A lone aspartate sits among mostly uncharged side chains on the strands of this binding site. It belongs to the target, a DUF1971 domain-containing protein from an unclassified Symbiopectobacterium, of which the sequence here may be one domain. The binder is a nanobody. Nothing was measured: all structures and effects on binding are computed.

Target: MMISIPENYIHKYASTFWSHDSLPELVLGIHASKPGVYGSLSVMQGAVSYQVFSAADAPMPDSETRIEAGAFWVMTPDQWQRIAPLTEDSYFMIDFFADPEVKLQGFGLNKVLNVVERGIE

Starting nanobody: QVQLVESGGGLVQAGGSLRLSCAASGFTFKRSNMYWYRQAPGKEREWVAAIALYKGNTRYADSVKGRFTISRDNAKNTVYLQMNSLKPEDTAVYYCNVNSVRAARSGAGYWGQGTQVTVSA

The predicted pose of the binder on its target:
């Protein structure tokens, strides 16, 4: 199975580099990108788990993929997803891409990600 | 197809300097994060440095911070690693790596064949 970001899409936003201890709450929870926004998850150290869910409130993931240092994973816009560091030395980042005509508003990660609106914490 | 070719390795005395080069082809170089890794005999491959496509920001492993500098020349499709104040602990095969967002594959990065760096006491 091959997943790629459309060739005409351009870079819209880059996260900072995240460690096990610096990962934002938004990414730790189940989230989705804004419509049409792809991500490219790059892992420099350690390993992370990329998890896909059927719904924002699903109790278990449909799939889980281990991404190791030196590897990357394409995050599609149509999925509920979560990133979980698997090792203490995890170090990774995400670049976000979309159609040149897409206009993204907001600050930081809110520019590219939607917050899951649930009263359950 | 993605090709990465490292060069510039060799034998050098402790305290010396070397500059590694990685010539890249088969992908959109200027739209890709570029990385250096190294592997000492009997050890796992470890991340050394990263240079992001976005603003060209750089990051370094703690063990090389202050001594190594990663840079890129987008006109020549080449990434460099300037290694100063070399220590015997820096002895390793050095690999160039790309996590290209235009690659048709997820999960695995692309690697060069490596160049040997040997630092004598």
């Amino acid at each position: 199975m091959m997943i790629s970001i459309p060739e005409n899409y351009i870079h819209k936003y880059a996260s900072t580099f995240w460690s096990h201890d610096s990962l934002p709450e938004l990414v730790l929870g189940i989230h989705a990108s804004k419509p049409g926004v792809y991500g490219s998850l790059s892992v420099m150290q350690g390993a992370v788990s990329y998890q896909v869910f059927s719904a924002a409130d699903a109790p278990m993931p449909d799939s889980e993929t281990r991404i190791e240092a030196g590897a990357f994973w394409v995050m599609t816009p149509d999925q509920w997803q979560r990133i979980a560091p698997l090792t203490e030395d995890s170090y990774f980042m995400i670049d976000f891409f979309a159609d040149p005509e897409v206009k993204l508003q907001g600050f930081g990660l809110n520019k590219v990600l939607n917050v899951v609106e649930r009263g359950i914490e | 197809q993605v090709q990465l070719v490292e060069s510039g390795g060799g034998l050098v005395q402790a305290g010396g300097s070397l500059r590694l080069s990685c010539a890249a082809s088969g992908f959109t170089f200027k739209r890709s994060n570029m990385y250096w890794y190294r592997q000492a005999p009997g050890k796992e491959r470890e991340w050394v440095a990263a240079i992001a496509l976005y603003k060209g920001n750089t990051r370094y492993a703690d063990s090389v911070k202050g001594r190594f500098t990663i840079s890129r020349d987008n006109a020549k499709n080449t990434v460099y690693l300037q290694m100063n104040s070399l220590k015997p602990e820096d002895t390793a095969v050095y690999y160039c790596n790309v996590n290209s967002v235009r690659a048709a594959r997820s999960g695995a990065g692309y690697w060069g064949q490596g160049t040997q760096v040997t630092v004598s006491a």

Numbering runs sequentially along each chain, not by an antibody scheme. Mutations are always in the binder, and each trial is made on, and compared with, the template, the best design so far.

What does A104W do in CDR3, where the alanine only grazes target I3 and S4?

Result: Predicted affinity falls. The tryptophan rests against target M2, but binder R105 loses that contact, and R102 and G107 lose hydrogen bonds to the target backbone. The bulky ring probably displaces the loop.

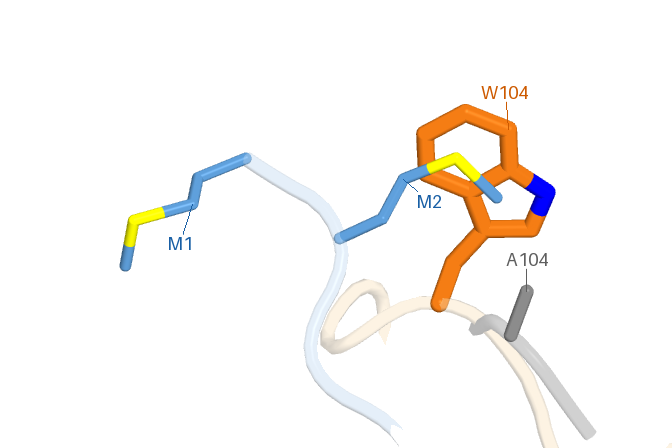
A104W near target M1 and M2, with the old binder laid onto the new pose; in close-ups the old side chain is gray, the new one orange and the target blue. Each close-up shows one of several predicted models, with close polar atoms joined by dashes; the discussion ignores those that don't recur across predictions.

How does Y35K fare in CDR1, where the tyrosine lies against target M44?

Result: The predicted loss is large, and no reliable pose emerges. A charged amine is probably a poor substitute for an aromatic ring beside methionine.

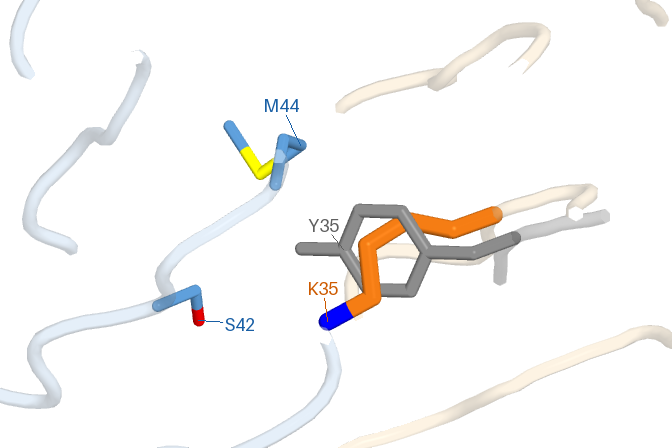
Y35K with target S42 and M44.

What follows from pairing L53K with S100N? The CDR2 leucine contacts target H11, and the CDR3 serine brushes target F72.

Result: Predicted binding is much weaker. The pose is too uncertain to explain why, and neither mutation can be blamed alone.

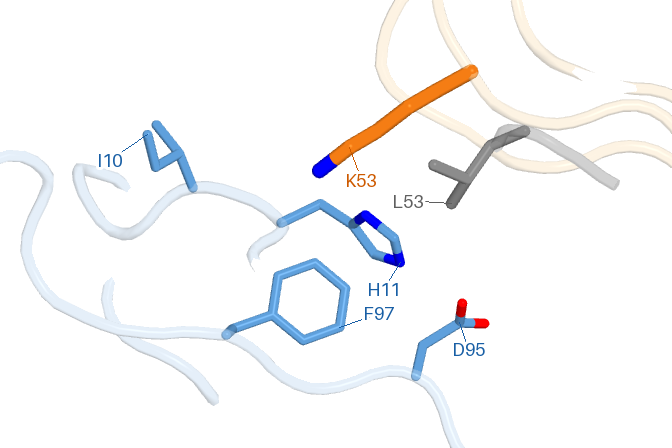
L53K with target I10, H11, D95 and F97.

What about A103Y with S106K in CDR3? The alanine skims target S4, while the serine sits against target W73 and hydrogen-bonds to the V74 backbone.

Result: Predicted affinity decreases, again without a dependable pose. Crowding or loss of the serine's bond could be responsible, but the two changes cannot be separated.

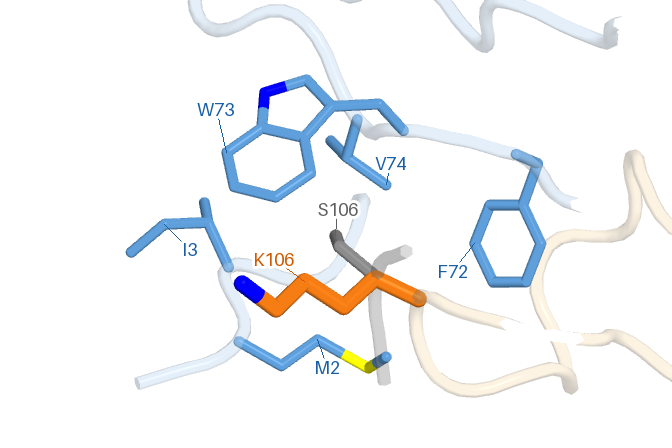
S106K with target M2, I3, F72, W73 and V74.

What happens with A52R, at a CDR2 position that makes no lasting contact with the target?

Result: Predicted affinity rises sharply. The arginine forms a salt bridge with target D95, lies along A14 and M93, and hydrogen-bonds to the S15 backbone. Binder N33 and Y35 also gain contact with target M93, although binder L53 and R102 each lose an interaction. Arginine's length and charge seem to suit an unfilled space beside the aspartate. A52R enters the template.

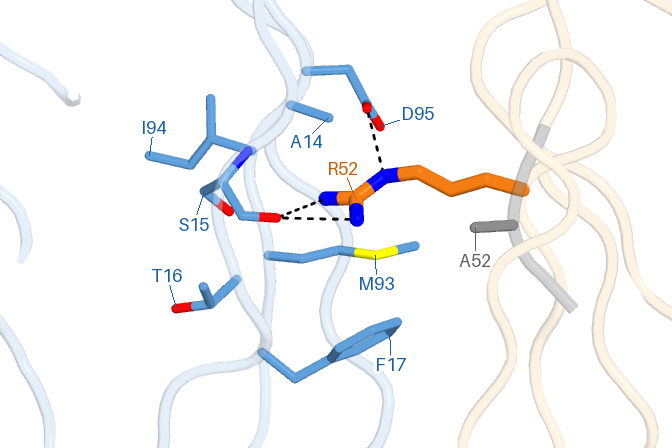
A52R with target A14, S15, M93 and D95.

How does Y35I compare? The tyrosine now hydrogen-bonds to target S42 and presses against M44 and M93.

Result: Predicted affinity is lower. Isoleucine hardly reaches target M44 and has no hydroxyl for S42. Taken with the lysine trial, this suggests that the position needs tyrosine's shape and polar tip, beyond hydrophobicity alone.

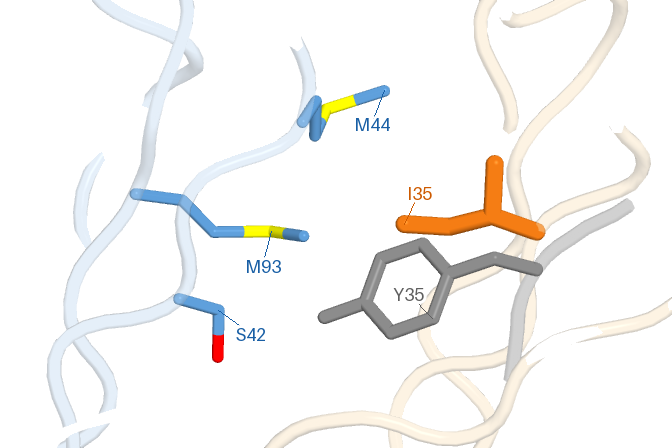
Y35I with target S42, M44 and M93.

What is the effect of R31N in CDR1? The arginine makes a salt bridge with target E7 and hydrogen-bonds to the backbone of P6 and E7.

Result: Predicted affinity is about the same, so the template keeps R31. The asparagine meets target H11, and binder R105 gains backbone hydrogen bonds to target I3 and V74. These may offset the lost interactions.

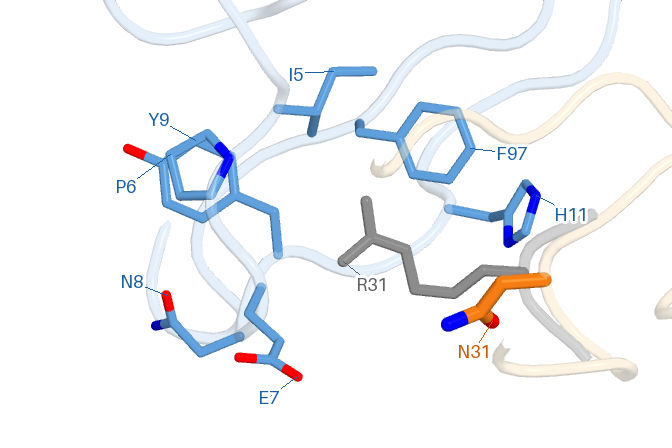
R31N with target P6, E7 and H11.

What do N99H and R102Y do together in CDR3? The asparagine hydrogen-bonds to target S42 and contacts F72, while the arginine now only brushes target E7.

Result: Predicted binding is stronger. The histidine fits against target S42, A71 and F72 and bonds to the G70 backbone. The tyrosine covers target I5, P6, E7 and F97 and bonds to the Y9 backbone. Binder V101 also gains a backbone hydrogen bond with target I5. Rings that both pack and hydrogen-bond plausibly suit this surface, though the credit cannot be divided. Both are carried forward.

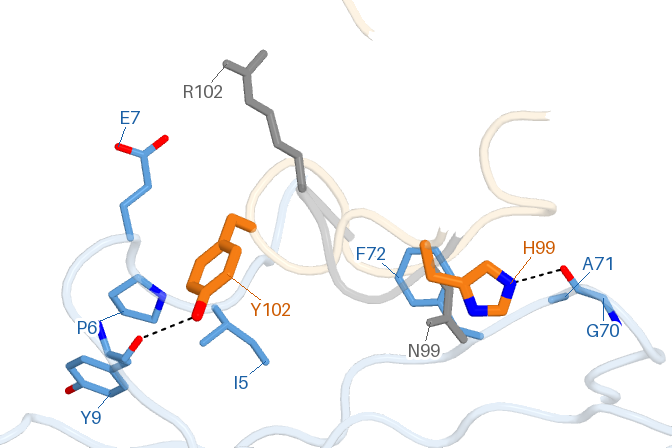
N99H and R102Y with target I5, P6, E7, Y9, G70, A71 and F72.

How does A104P fare, given the alanine's faint contacts with target I3, S4, F72 and V74?

Result: Predicted affinity hardly moves, and the alanine stays. Proline only skims target M2 and S4. This position seems to accept a compact residue more readily than tryptophan.

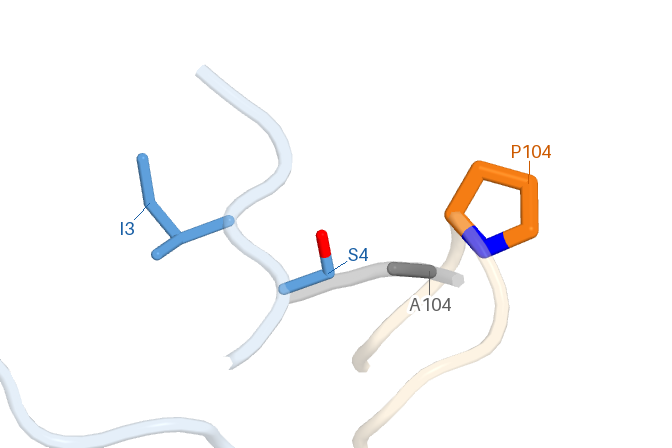
A104P with target I3 and S4.

What comes of N97R at the base of CDR3, where the asparagine lightly touches target G70?

Result: There is a predicted loss. The arginine lies against target G70 and bonds to its backbone, but binder R52 loses packing with target A14 and D95, and binder V101 loses its bond to target I5. The longer side chain may shift the nanobody's seating.

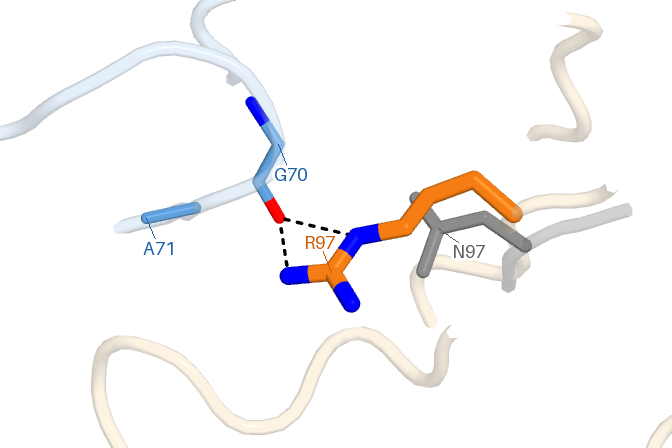
N97R with target G70 and A71.

What does V101P change in CDR3? The valine contacts target I5, F72, V74 and F97 and shares a backbone hydrogen bond with I5.

Result: Predicted affinity increases. Proline keeps that bond and nestles against target I5, S40 and F97, while binder R31 forms its salt bridge with target E7. The ring may hold the loop in a favorable shape while keeping the contact nonpolar. V101P joins the template.

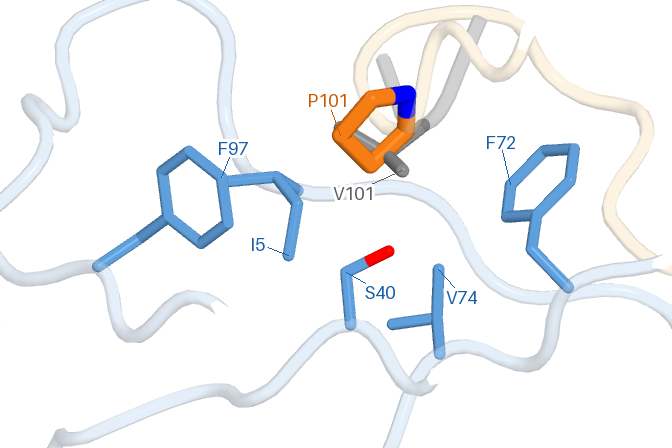
V101P with target I5, S40, F72, V74 and F97.

How do N97Y and A108Q fare together in CDR3? The asparagine now bonds to the backbone of target G70, and the alanine grazes G70 and A71.

Result: Predicted binding is weaker. The tyrosine keeps the bond and packs against target G70, but binder H99 loses its hold there, and the glutamine scarcely meets target F72. Crowding at binder position 97 would fit the arginine trial too, although A108Q may contribute.

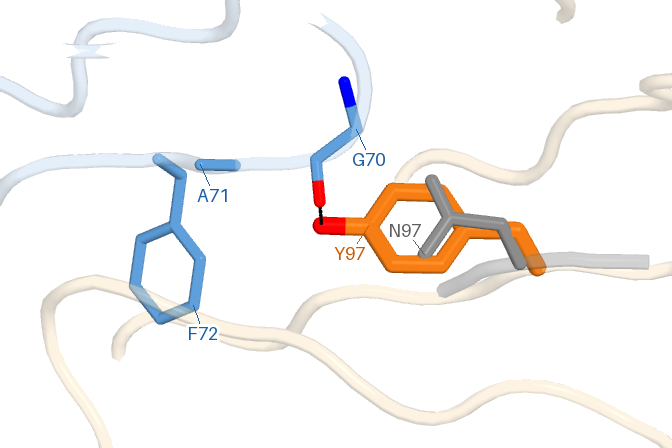
N97Y with target G70, A71 and F72.

What about R31Y with S100R? Binder R31 has its salt bridge to target E7 and bonds to the E7 and Y9 backbone, while the serine brushes target F72.

Result: Predicted affinity is essentially unchanged, and neither is kept. The tyrosine settles against target I10, H11 and F97, and the new arginine remains marginal. Binder P101 loses its grip on target I5, so gains and losses may cancel.

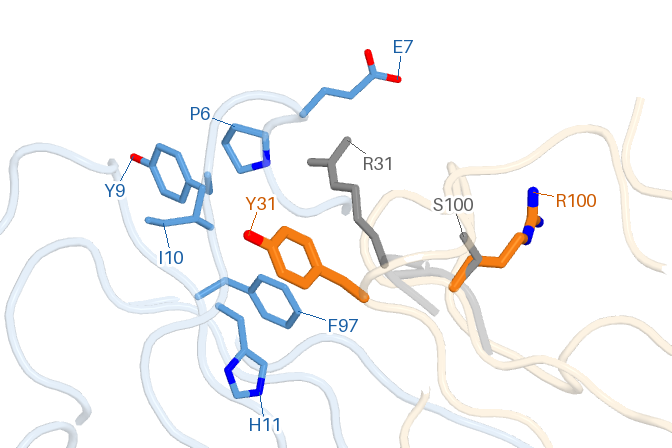
R31Y and S100R with target E7, Y9, I10, H11 and F97.

What does G109R do in CDR3, where the glycine now makes only slight contact with target G70 and F72?

Result: Predicted affinity stays level, so the glycine remains. The arginine forms a salt bridge with target E68, bonds to the A69 backbone and lies over G70 and A71. The contacts do not explain why this brings no gain.

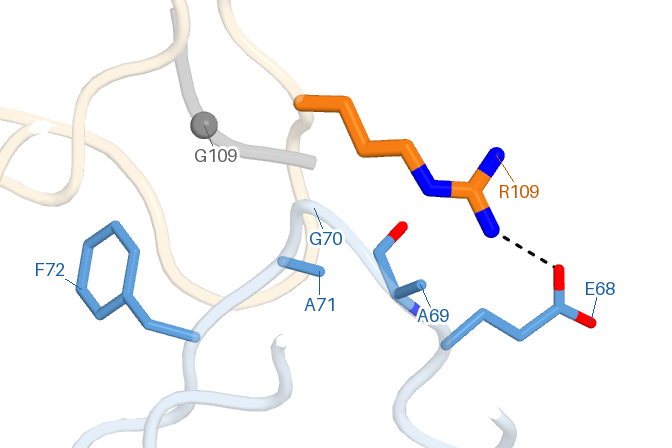
G109R with target E68, A69, G70 and A71.

How does P101N compare? The proline packs against target I5, S40 and F97 and has a backbone bond with I5.

Result: Predicted affinity falls. Asparagine still touches target I5 and hydrogen-bonds to S40, but the backbone bond and F97 contact disappear, as does binder R31's salt bridge. A polar, more flexible residue probably positions the loop less well.

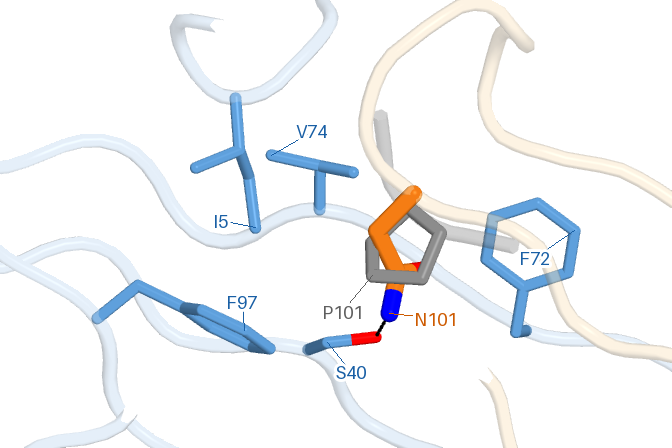
P101N with target I5, S40 and F97.

What follows from A103I with A104S? Both alanines skim target S4, and the second also skims M2.

Result: Predicted binding is about as strong as before, and the template stands. Both replacements touch the target only lightly, suggesting that this stretch of CDR3 contributes little directly.

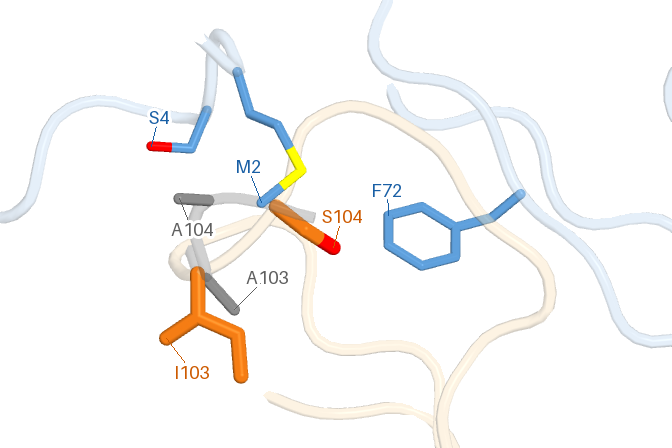
A103I and A104S with target M2, S4 and F72.

What does P101H do in place of the proline that sits against target I5, S40 and F97?

Result: Predicted affinity is lower. Histidine retains those contacts and adds a hydrogen bond to target S40, yet the I5 backbone bond and binder R31's salt bridge are lost, as with asparagine. Backbone geometry appears to matter more here than an extra polar contact.

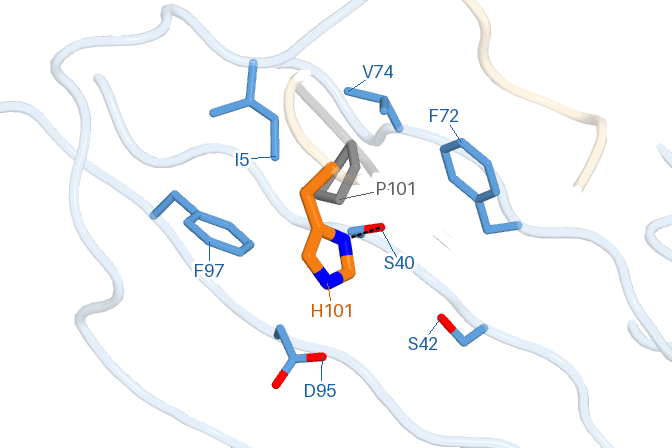
P101H with target I5, S40 and F97.

The best design overall carries A52R, N99H, V101P and R102Y. Its predicted affinity is much higher than the starting nanobody's, and its interface is modelled with confidence.

Final nanobody: QVQLVESGGGLVQAGGSLRLSCAASGFTFKRSNMYWYRQAPGKEREWVAAIRLYKGNTRYADSVKGRFTISRDNAKNTVYLQMNSLKPEDTAVYYCNVHSPYAARSGAGYWGQGTQVTVSA

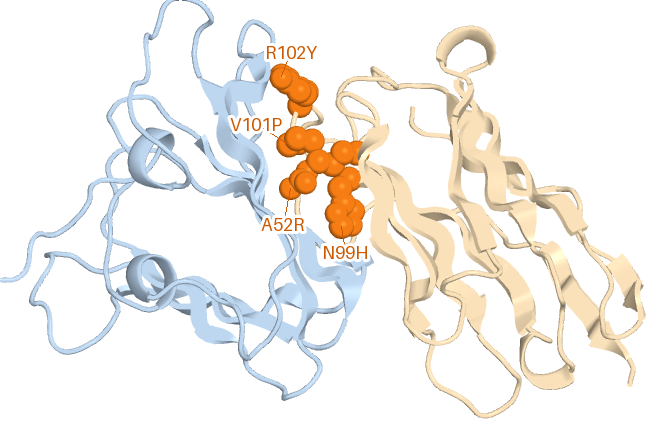
The final complex, with the target pale blue, the binder pale orange and side chains that differ from the start as orange spheres.

For this target, the predictions favor a long, positive side chain at binder position 52 to pair with target D95, and tyrosine at binder 35 to meet target S42, M44 and M93. In CDR3 they favor proline at 101 against target I5 and F97, along with histidine at 99 and tyrosine at 102, tested only as a pair. Binder N33, Y37, W47, S106 and G107 supply further contacts that persist from the start.

The predictions argue against lysine or isoleucine at binder 35, bulky residues at 97, tryptophan at 104, and asparagine or histidine at 101. The pairs L53K with S100N and A103Y with S106K are also disfavored. Salt bridges to the target's loop glutamates E7 and E68 show no clear predicted advantage, so charge appears best spent on D95.